Fitting a nanobody to a helical surface of a HigB toxin

A helical surface that mixes charged and nonpolar side chains poses a double chemical problem: a binder must cover the nonpolar atoms while finding partners for any charges it takes out of water. Such a surface was the site here, on a HigB family toxin from a type II toxin-antitoxin system of Alphaproteobacteria, and the binder was a 126-residue nanobody. Binding was never measured, and every structure and outcome described was computed.

Target sequence: MRIIARNTITDFAANHPETRAPLEHWFRITKAAEWNTPQEVLASFSKSKVLNAERVRFEIGGGDYRLIAAFDFRRKIVFIKFIGTHAEYDRIDALTVSKH

Starting nanobody: EVQLVESGGGVVQPGGSLRLSCAASGFTISDNAMYWYRQAAGIERELIASIGTKGGTYYVKSVKGRFTISRDNSENTMYLQMNSLRAEDTGLYYCAKIEFYDKVTDSDLASSKDYWGQGTLVTVSS

The two are predicted to dock like this:
Amino acid sequence: MRIIARNTITDFAANHPETRAPLEHWFRITKAAEWNTPQEVLASFSKSKVLNAERVRFEIGGGDYRLIAAFDFRRKIVFIKFIGTHAEYDRIDALTVSKH
Amino acid sequence: EVQLVESGGGVVQPGGSLRLSCAASGFTISDNAMYWYRQAAGIERELIASIGTKGGTYYVKSVKGRFTISRDNSENTMYLQMNSLRAEDTGLYYCAKIEFYDKVTDSDLASSKDYWGQGTLVTVSS
């Protein structure tokens, strides 16, 4: 998958060093993947949750952090919509958030 | 080709100040998260400070309030202002551009992940 925007996750890792390894793991798997459906995403990330036809929520760092991505499965593109702490995630609307 | 060159290290007394520079080439420094690490003798490198593309910063507890990371985008250079220096701040200081892994084939993939300068030595001695 092509990931947009990479620097959203690298900036988060810079400001939260404990997230670097798990975010790199997420990035490597996602970059290498050619998923066609949300169900294929769940096969690679079993603790993830499908939010709608295009959005999946991921657990990062043992559940202390959340990542929301929107997928264009036809074009093989992943858009990062949110990354933050568990507490920050509880305060946003997961279906509409766009924090790049 | 990505290159990072540190400078500004030297010998300083406790309580003194130094400003380290990290000159970048082959990429735009403002488009990347950038890092300062240090390495004391016999110890692994430790992250001490970082700056994100939007100016967000991180400092390890031992340097917070004493060190300031910054950049000058017109010079493509990152800085570390070090104040109130202590003996435990002695070591090699490295700047780094850390990239997430973007190749899927096996072979030397770890070496393409991180870019490091050569280091600049800081010695704090009475």
């Amino acid at each position: 998958m092509r990931i947009i925007a990479r620097n959203t996750i690298t900036d988060f890792a810079a400001n939260h060093p404990e997230t670097r390894a798990p975010l790199e793991h997420w990035f490597r798997i996602t970059k290498a993947a050619e998923w066609n459906t949300p169900q294929e995403v769940l096969a690679s990330f079993s603790k993830s949750k499908v939010l709608n036809a295009e959005r999946v929520r991921f657990e990062i760092g043992g559940g202390d952090y959340r990542l929301i991505a929107a997928f264009d499965f036809r074009r093989k593109i992943v858009f990062i919509k949110f990354i933050g702490t568990h507490a920050e995630y509880d305060r946003i609307d997961a279906l509409t958030v766009s924090k790049h | 080709e990505v290159q990072l060159v540190e400078s500004g290290g030297g010998v300083v007394q406790p309580g003194g100040s130094l400003r380290l520079s990290c000159a970048a080439s082959g990429f735009t420094i403002s488009d990347n998260a950038m890092y300062w690490y240090r390495q004391a003798a016999g110890i692994e490198r430790e992250l001490i400070a970082s700056i994100g593309t939007k100016g967000g910063t991180y400092y390890v507890k031992s340097v917070k309030g004493r060190f300031t990371i910054s950049r000058d985008n017109s010079e493509n250079t990152m800085y570390l202002q070090m104040n109130s220096l202590r003996a435990e701040d002695t070591g090699l200081y490295y700047c780094a551009k850390i990239e997430f892994y973007d190749k899927v084939t096996d072979s030397d993939l770890a070496s393409s992940k991180d870019y490091w300068g050569q280091g600049t030595l800081v010695t704090v001695s009475s």

Residues were numbered sequentially along each chain, not by an antibody convention. In the starting model, the binder's Y35, L47, S50, T53 and Y58 covered the target's D11, A14, N15 and P17. From the binder's CDR3 loop, F100 lay among target residues including I9, L23 and F27, while D102 and D114 formed salt bridges with the target's R6 and R20, respectively. Each round modified the best design so far, called the reference, and was judged against it.

In round 1, upon G52T+G56N in CDR2, the complex was predicted to form more readily. G52 had only grazed the target's D11, whereas threonine supplied a side chain that rested against it. Position 56 stayed in marginal contact with the target's N15, and the binder's E99 gained a salt bridge with the target's R6. The added packing may have helped, although neither replacement was tested alone. Both were carried forward.

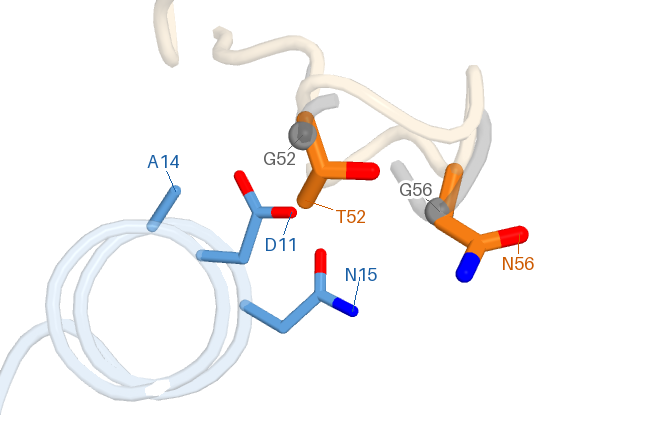
G52T+G56N beside target D11, A14 and N15, with old side chains in gray, new ones in orange and target residues in blue. These views use one predicted model apiece and draw its polar contacts as dashes; the text follows the consensus of the predictions, so the two can differ.

According to the prediction, S111I in round 2 made the binder no better or worse at holding the target. This CDR3 serine had made no lasting contact, and isoleucine only brushed the target's R28, probably burying too little surface to matter. The reference was unchanged.

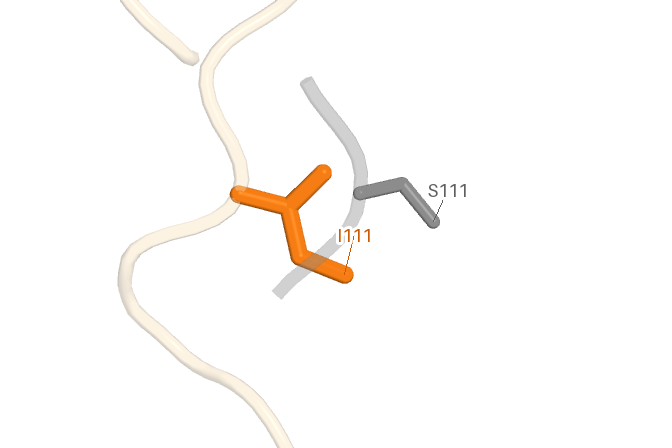
S111I, with no target residue close enough to be drawn.

In round 3, the Y101D form performed on a par with the reference in the model. The CDR3 tyrosine had rested against the target's F27 and K31, while aspartate made only glancing contact with the target's E24, F27 and R28. The ring's packing therefore seemed dispensable, but the replacement brought no advantage and was not kept.

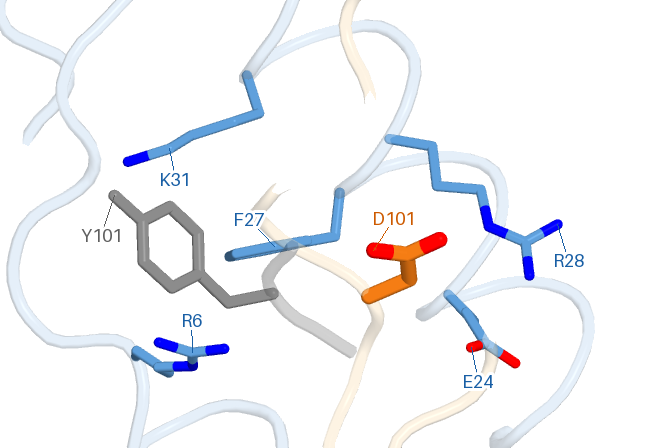
Y101D with target R6, E24, F27, R28 and K31.

As a result of I98W in round 4, a great deal of predicted affinity was gained. Isoleucine at this CDR3 position had touched only the target's R20, but tryptophan spanned T10, R20 and E24. A broad, flat indole can lie against arginine and the carbon atoms of other polar side chains, which plausibly suited this patch. Nearby, the binder's S112 gained hydrogen bonds to the target's R20 and E24, its F100 exchanged contact with the target's L23 for R6, and its E99 lost the salt bridge. This design became the reference.

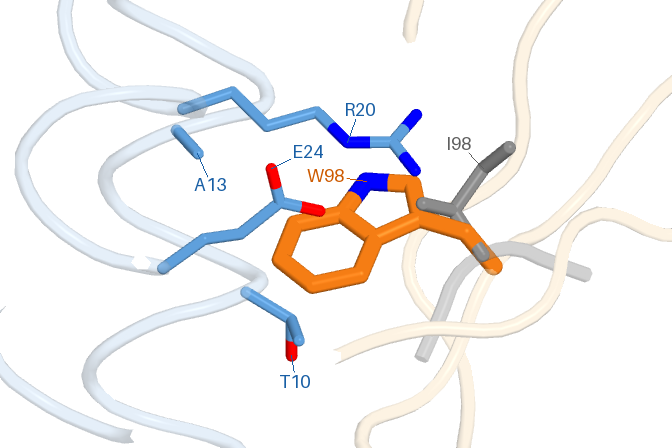
I98W with target T10, A13, R20 and E24.

Upon S107G+D108Y in round 5, the modelled complex formed less readily. Position 107 in CDR3 had no stable contact before or after, and tyrosine at 108 lost the aspartate's faint contact with the target's R28. Among other shifts, the binder's W98 traded the target's E24 for A13, and its S112 lost the hydrogen bond to the target's R20. The pair may have disturbed the loop indirectly, and it was discarded.

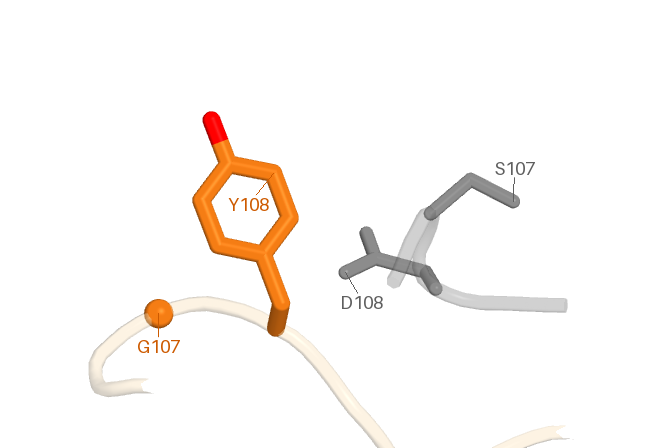
S107G+D108Y, with the old binder laid onto the new pose and no target residue close enough to be drawn.

In round 6, V104K+D114N in CDR3 was predicted to make the binder worse at holding the target. Valine had grazed the target's K31, whereas lysine found no lasting partner. Asparagine at 114 still hydrogen-bonded to the target's R20 but lacked the charge for a salt bridge, and the binder's S112 also let go of that arginine. New contacts with the target's I9 and T10 evidently did not compensate. The lost charge pairing was a likely cause, although the two replacements were not separated, and neither was kept.

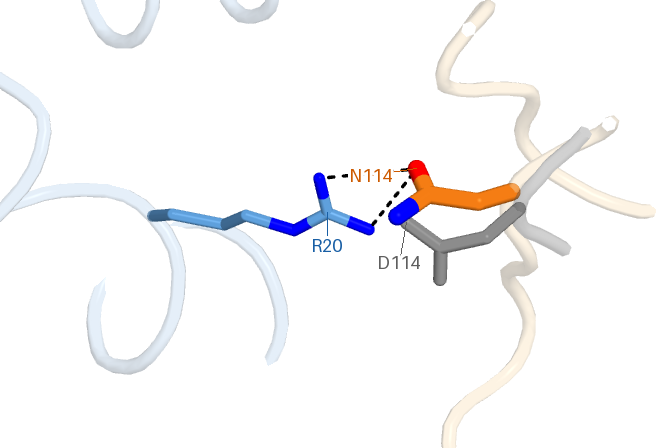
D114N beside target R20.

The D102N form of round 7 performed worse than the reference in the prediction. The CDR3 aspartate's salt bridge with the target's R6 gave way to a hydrogen bond and packing, and the backbone of the binder's Y101 gained a hydrogen bond to the target's K31. Because aspartate and asparagine are almost the same size, the comparison suggested that the negative charge itself mattered. D102 was retained.

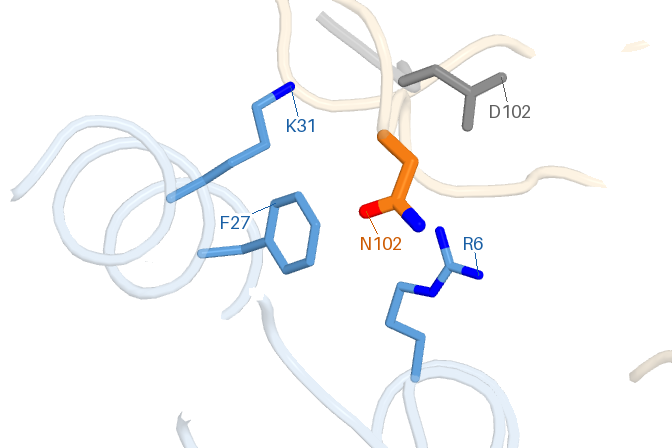
D102N with target R6, F27 and K31.

As a result of S50L+D108W in round 8, much of the predicted affinity was lost. S50 in CDR2 had sat against the target's A14 and hydrogen-bonded to its backbone, while D108 had only skimmed the target's R28. The variant could not be placed reliably on the target, so its contacts were unknown. Leucine lacks a hydroxyl and might have crowded a close approach, but the bulky tryptophan could also have been responsible. The pair was dropped.

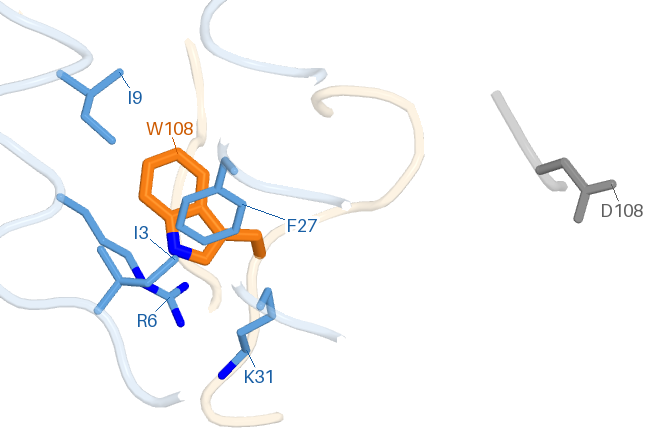
D108W, with the variant laid onto the earlier design's pose, near target I3, R6, I9, F27 and K31.

Upon D114Y in round 9, the complex was predicted to form less readily. Tyrosine lay against the target's R20 in place of the salt bridge, and the binder's S112 again lost its hydrogen bond to that residue. Together with round 6, this suggested that the arginine was better served from position 114 by a carboxylate than by a neutral amide or ring. The reference stood.

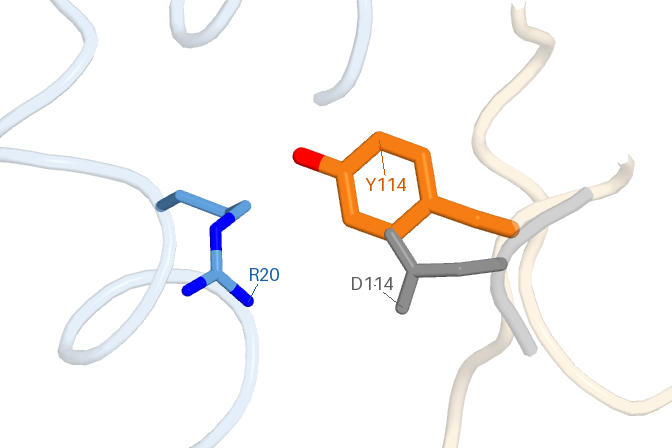
D114Y beside target R20.

According to the model, F100Y in round 10 made the binder far worse at holding the target. Both rings touched the target's R6, I9, T10, E24 and F27, so the contacts alone did not explain the result. One possibility was that the added hydroxyl was shielded from water without finding a hydrogen-bond partner. Phenylalanine was kept.

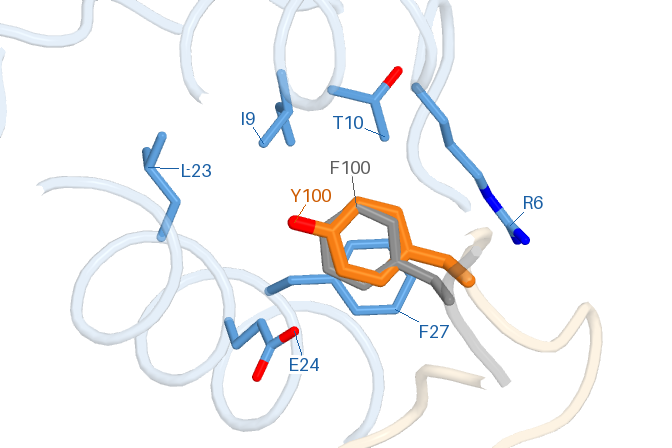
F100Y among target R6, I9, T10, L23, E24 and F27.

In round 11, the Y58Q+W98E form was computed to perform far worse than the reference. Y58 in CDR2 had covered the target's N15 and P17, and W98 had covered the target's T10, R20 and E24, but no dependable arrangement emerged for the variant. Removing aromatic surface from both loops probably cost packing, and the new glutamate might have been repelled by the target's E24. The loss could not be assigned to either replacement, and both were rejected.

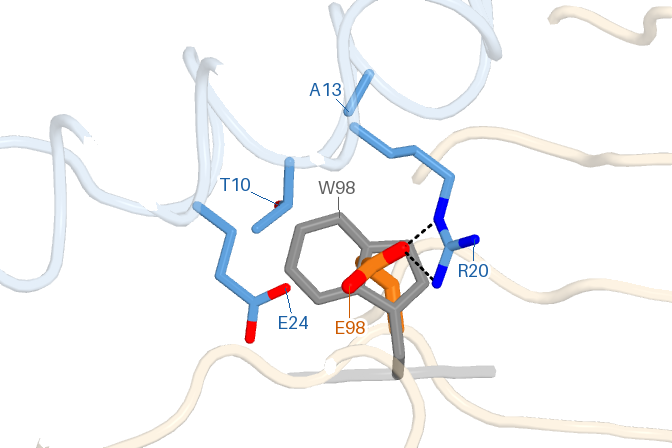
W98E with target T10, A13, R20 and E24.

With K54R+W98I in round 12, predicted affinity fell sharply. In CDR2, arginine brushed the target's D11 much as lysine had, and just reached the target's H100. Isoleucine at 98 kept only the contact with the target's R20, and the binder's F100 shifted from the target's R6 back to L23. This partial reversal of the round 4 contacts pointed toward position 98, although the pair alone could not establish that. Neither replacement was adopted.

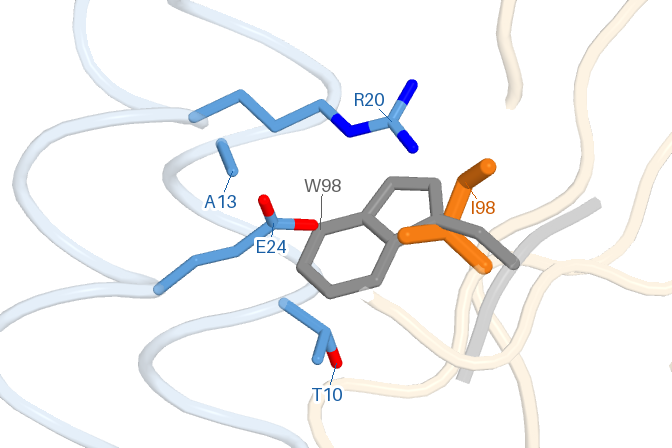
W98I with target T10, A13, R20 and E24.

Upon Y101T in round 13, the modelled complex formed more readily. In the reference, the tyrosine by then made only light contact with the target's R6 and F27, and threonine merely grazed R6. These contacts did not account for the gain, although a small, beta-branched residue may have suited the loop's shape between the binder's F100 and D102. The variant became the reference.

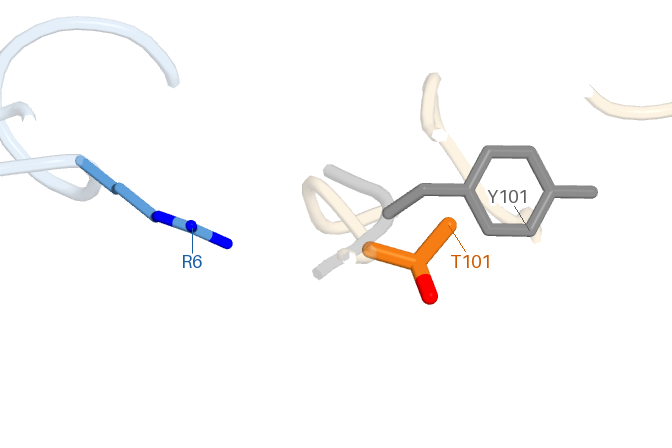
Y101T beside target R6.

In round 14, W98F was predicted to make the binder far worse at holding the target. Phenylalanine retained the target's R20 but no longer covered T10 or E24. The binder also lost the F100 packing and D102 salt bridge with the target's R6, along with the S112 hydrogen bond to the target's R20. Aromatic character was apparently insufficient without the reach of the larger indole, and tryptophan stayed.

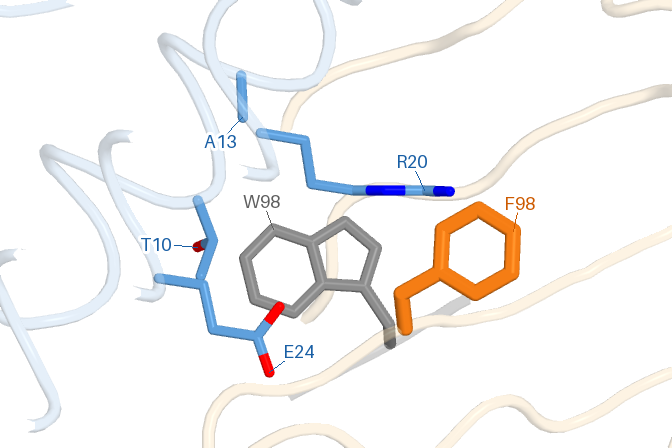
W98F with target T10, A13, R20 and E24.

The W98I form of round 15 performed far worse than the reference in the model. Isoleucine likewise touched only the target's R20, and the same supporting contacts from the binder's F100, D102 and S112 disappeared. New contacts with the target's N7 and a restored salt bridge from the binder's E99 did not make up the difference. Made alone, this replacement showed that a large loss like that of round 12 did not require K54R. It was not kept.

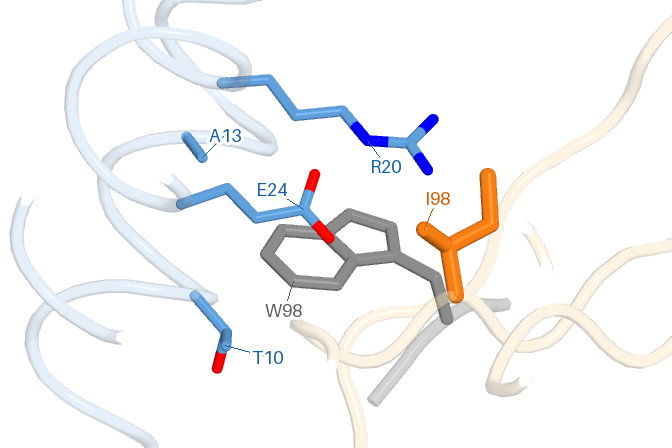
W98I beside target T10, A13, R20 and E24.

As a result of A33F in round 16, a large amount of predicted affinity was lost. This CDR1 alanine had lain just within reach of the target's T10, D11 and A14, and the variant had no trustworthy placement on the target. The light contact of a methyl group had probably marked a narrow gap with no room for a phenyl ring. Alanine was retained.

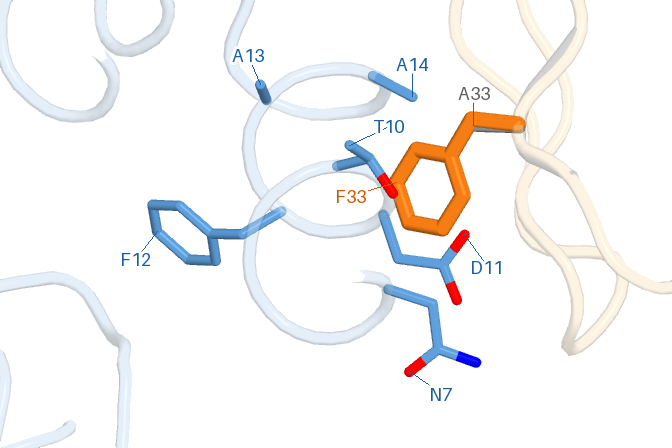
A33F, with the variant laid onto the earlier design's pose, near target N7, T10, D11, F12, A13 and A14.

The best design overall was that of round 13, which carried G52T+G56N+I98W+Y101T. It was predicted to bind far better than the starting nanobody, and its interface was modelled with confidence.

Final nanobody: EVQLVESGGGVVQPGGSLRLSCAASGFTISDNAMYWYRQAAGIERELIASITTKGNTYYVKSVKGRFTISRDNSENTMYLQMNSLRAEDTGLYYCAKWEFTDKVTDSDLASSKDYWGQGTLVTVSS

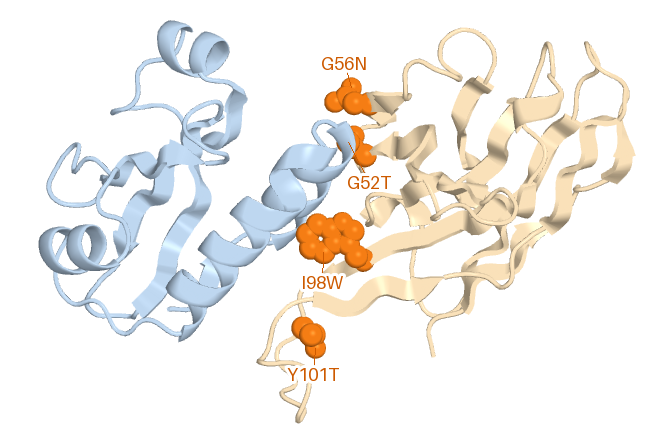
The whole final complex, with the target in pale blue, the binder in pale orange and the side chains that differ from the start as orange spheres.

Taken together, the predictions favored a binder with an aromatic CDR3 core flanked by acidic partners for the target's arginines. Position 98 did best as tryptophan, spanning the target's T10, R20 and E24, and position 100 as phenylalanine, against the patch around the target's I9 and F27. Aspartates at binder positions 102 and 114 paired with the target's R6 and R20, the former also reaching K31, while the binder's S112 hydrogen-bonded to the target's R20 and E24. Threonine was preferred at binder position 101. Outside CDR3, the binder's small hydroxyl-bearing S50, T52 and T53 fitted against the target's A14 and D11, and its Y35, L47 and Y58 covered the target's A14, N15 and P17, although none of these was tested singly. The predictions disfavored a smaller side chain at binder position 98, a ring hydroxyl at 100, loss of the charge at 102 or 114, and bulk at 33 and possibly at 50.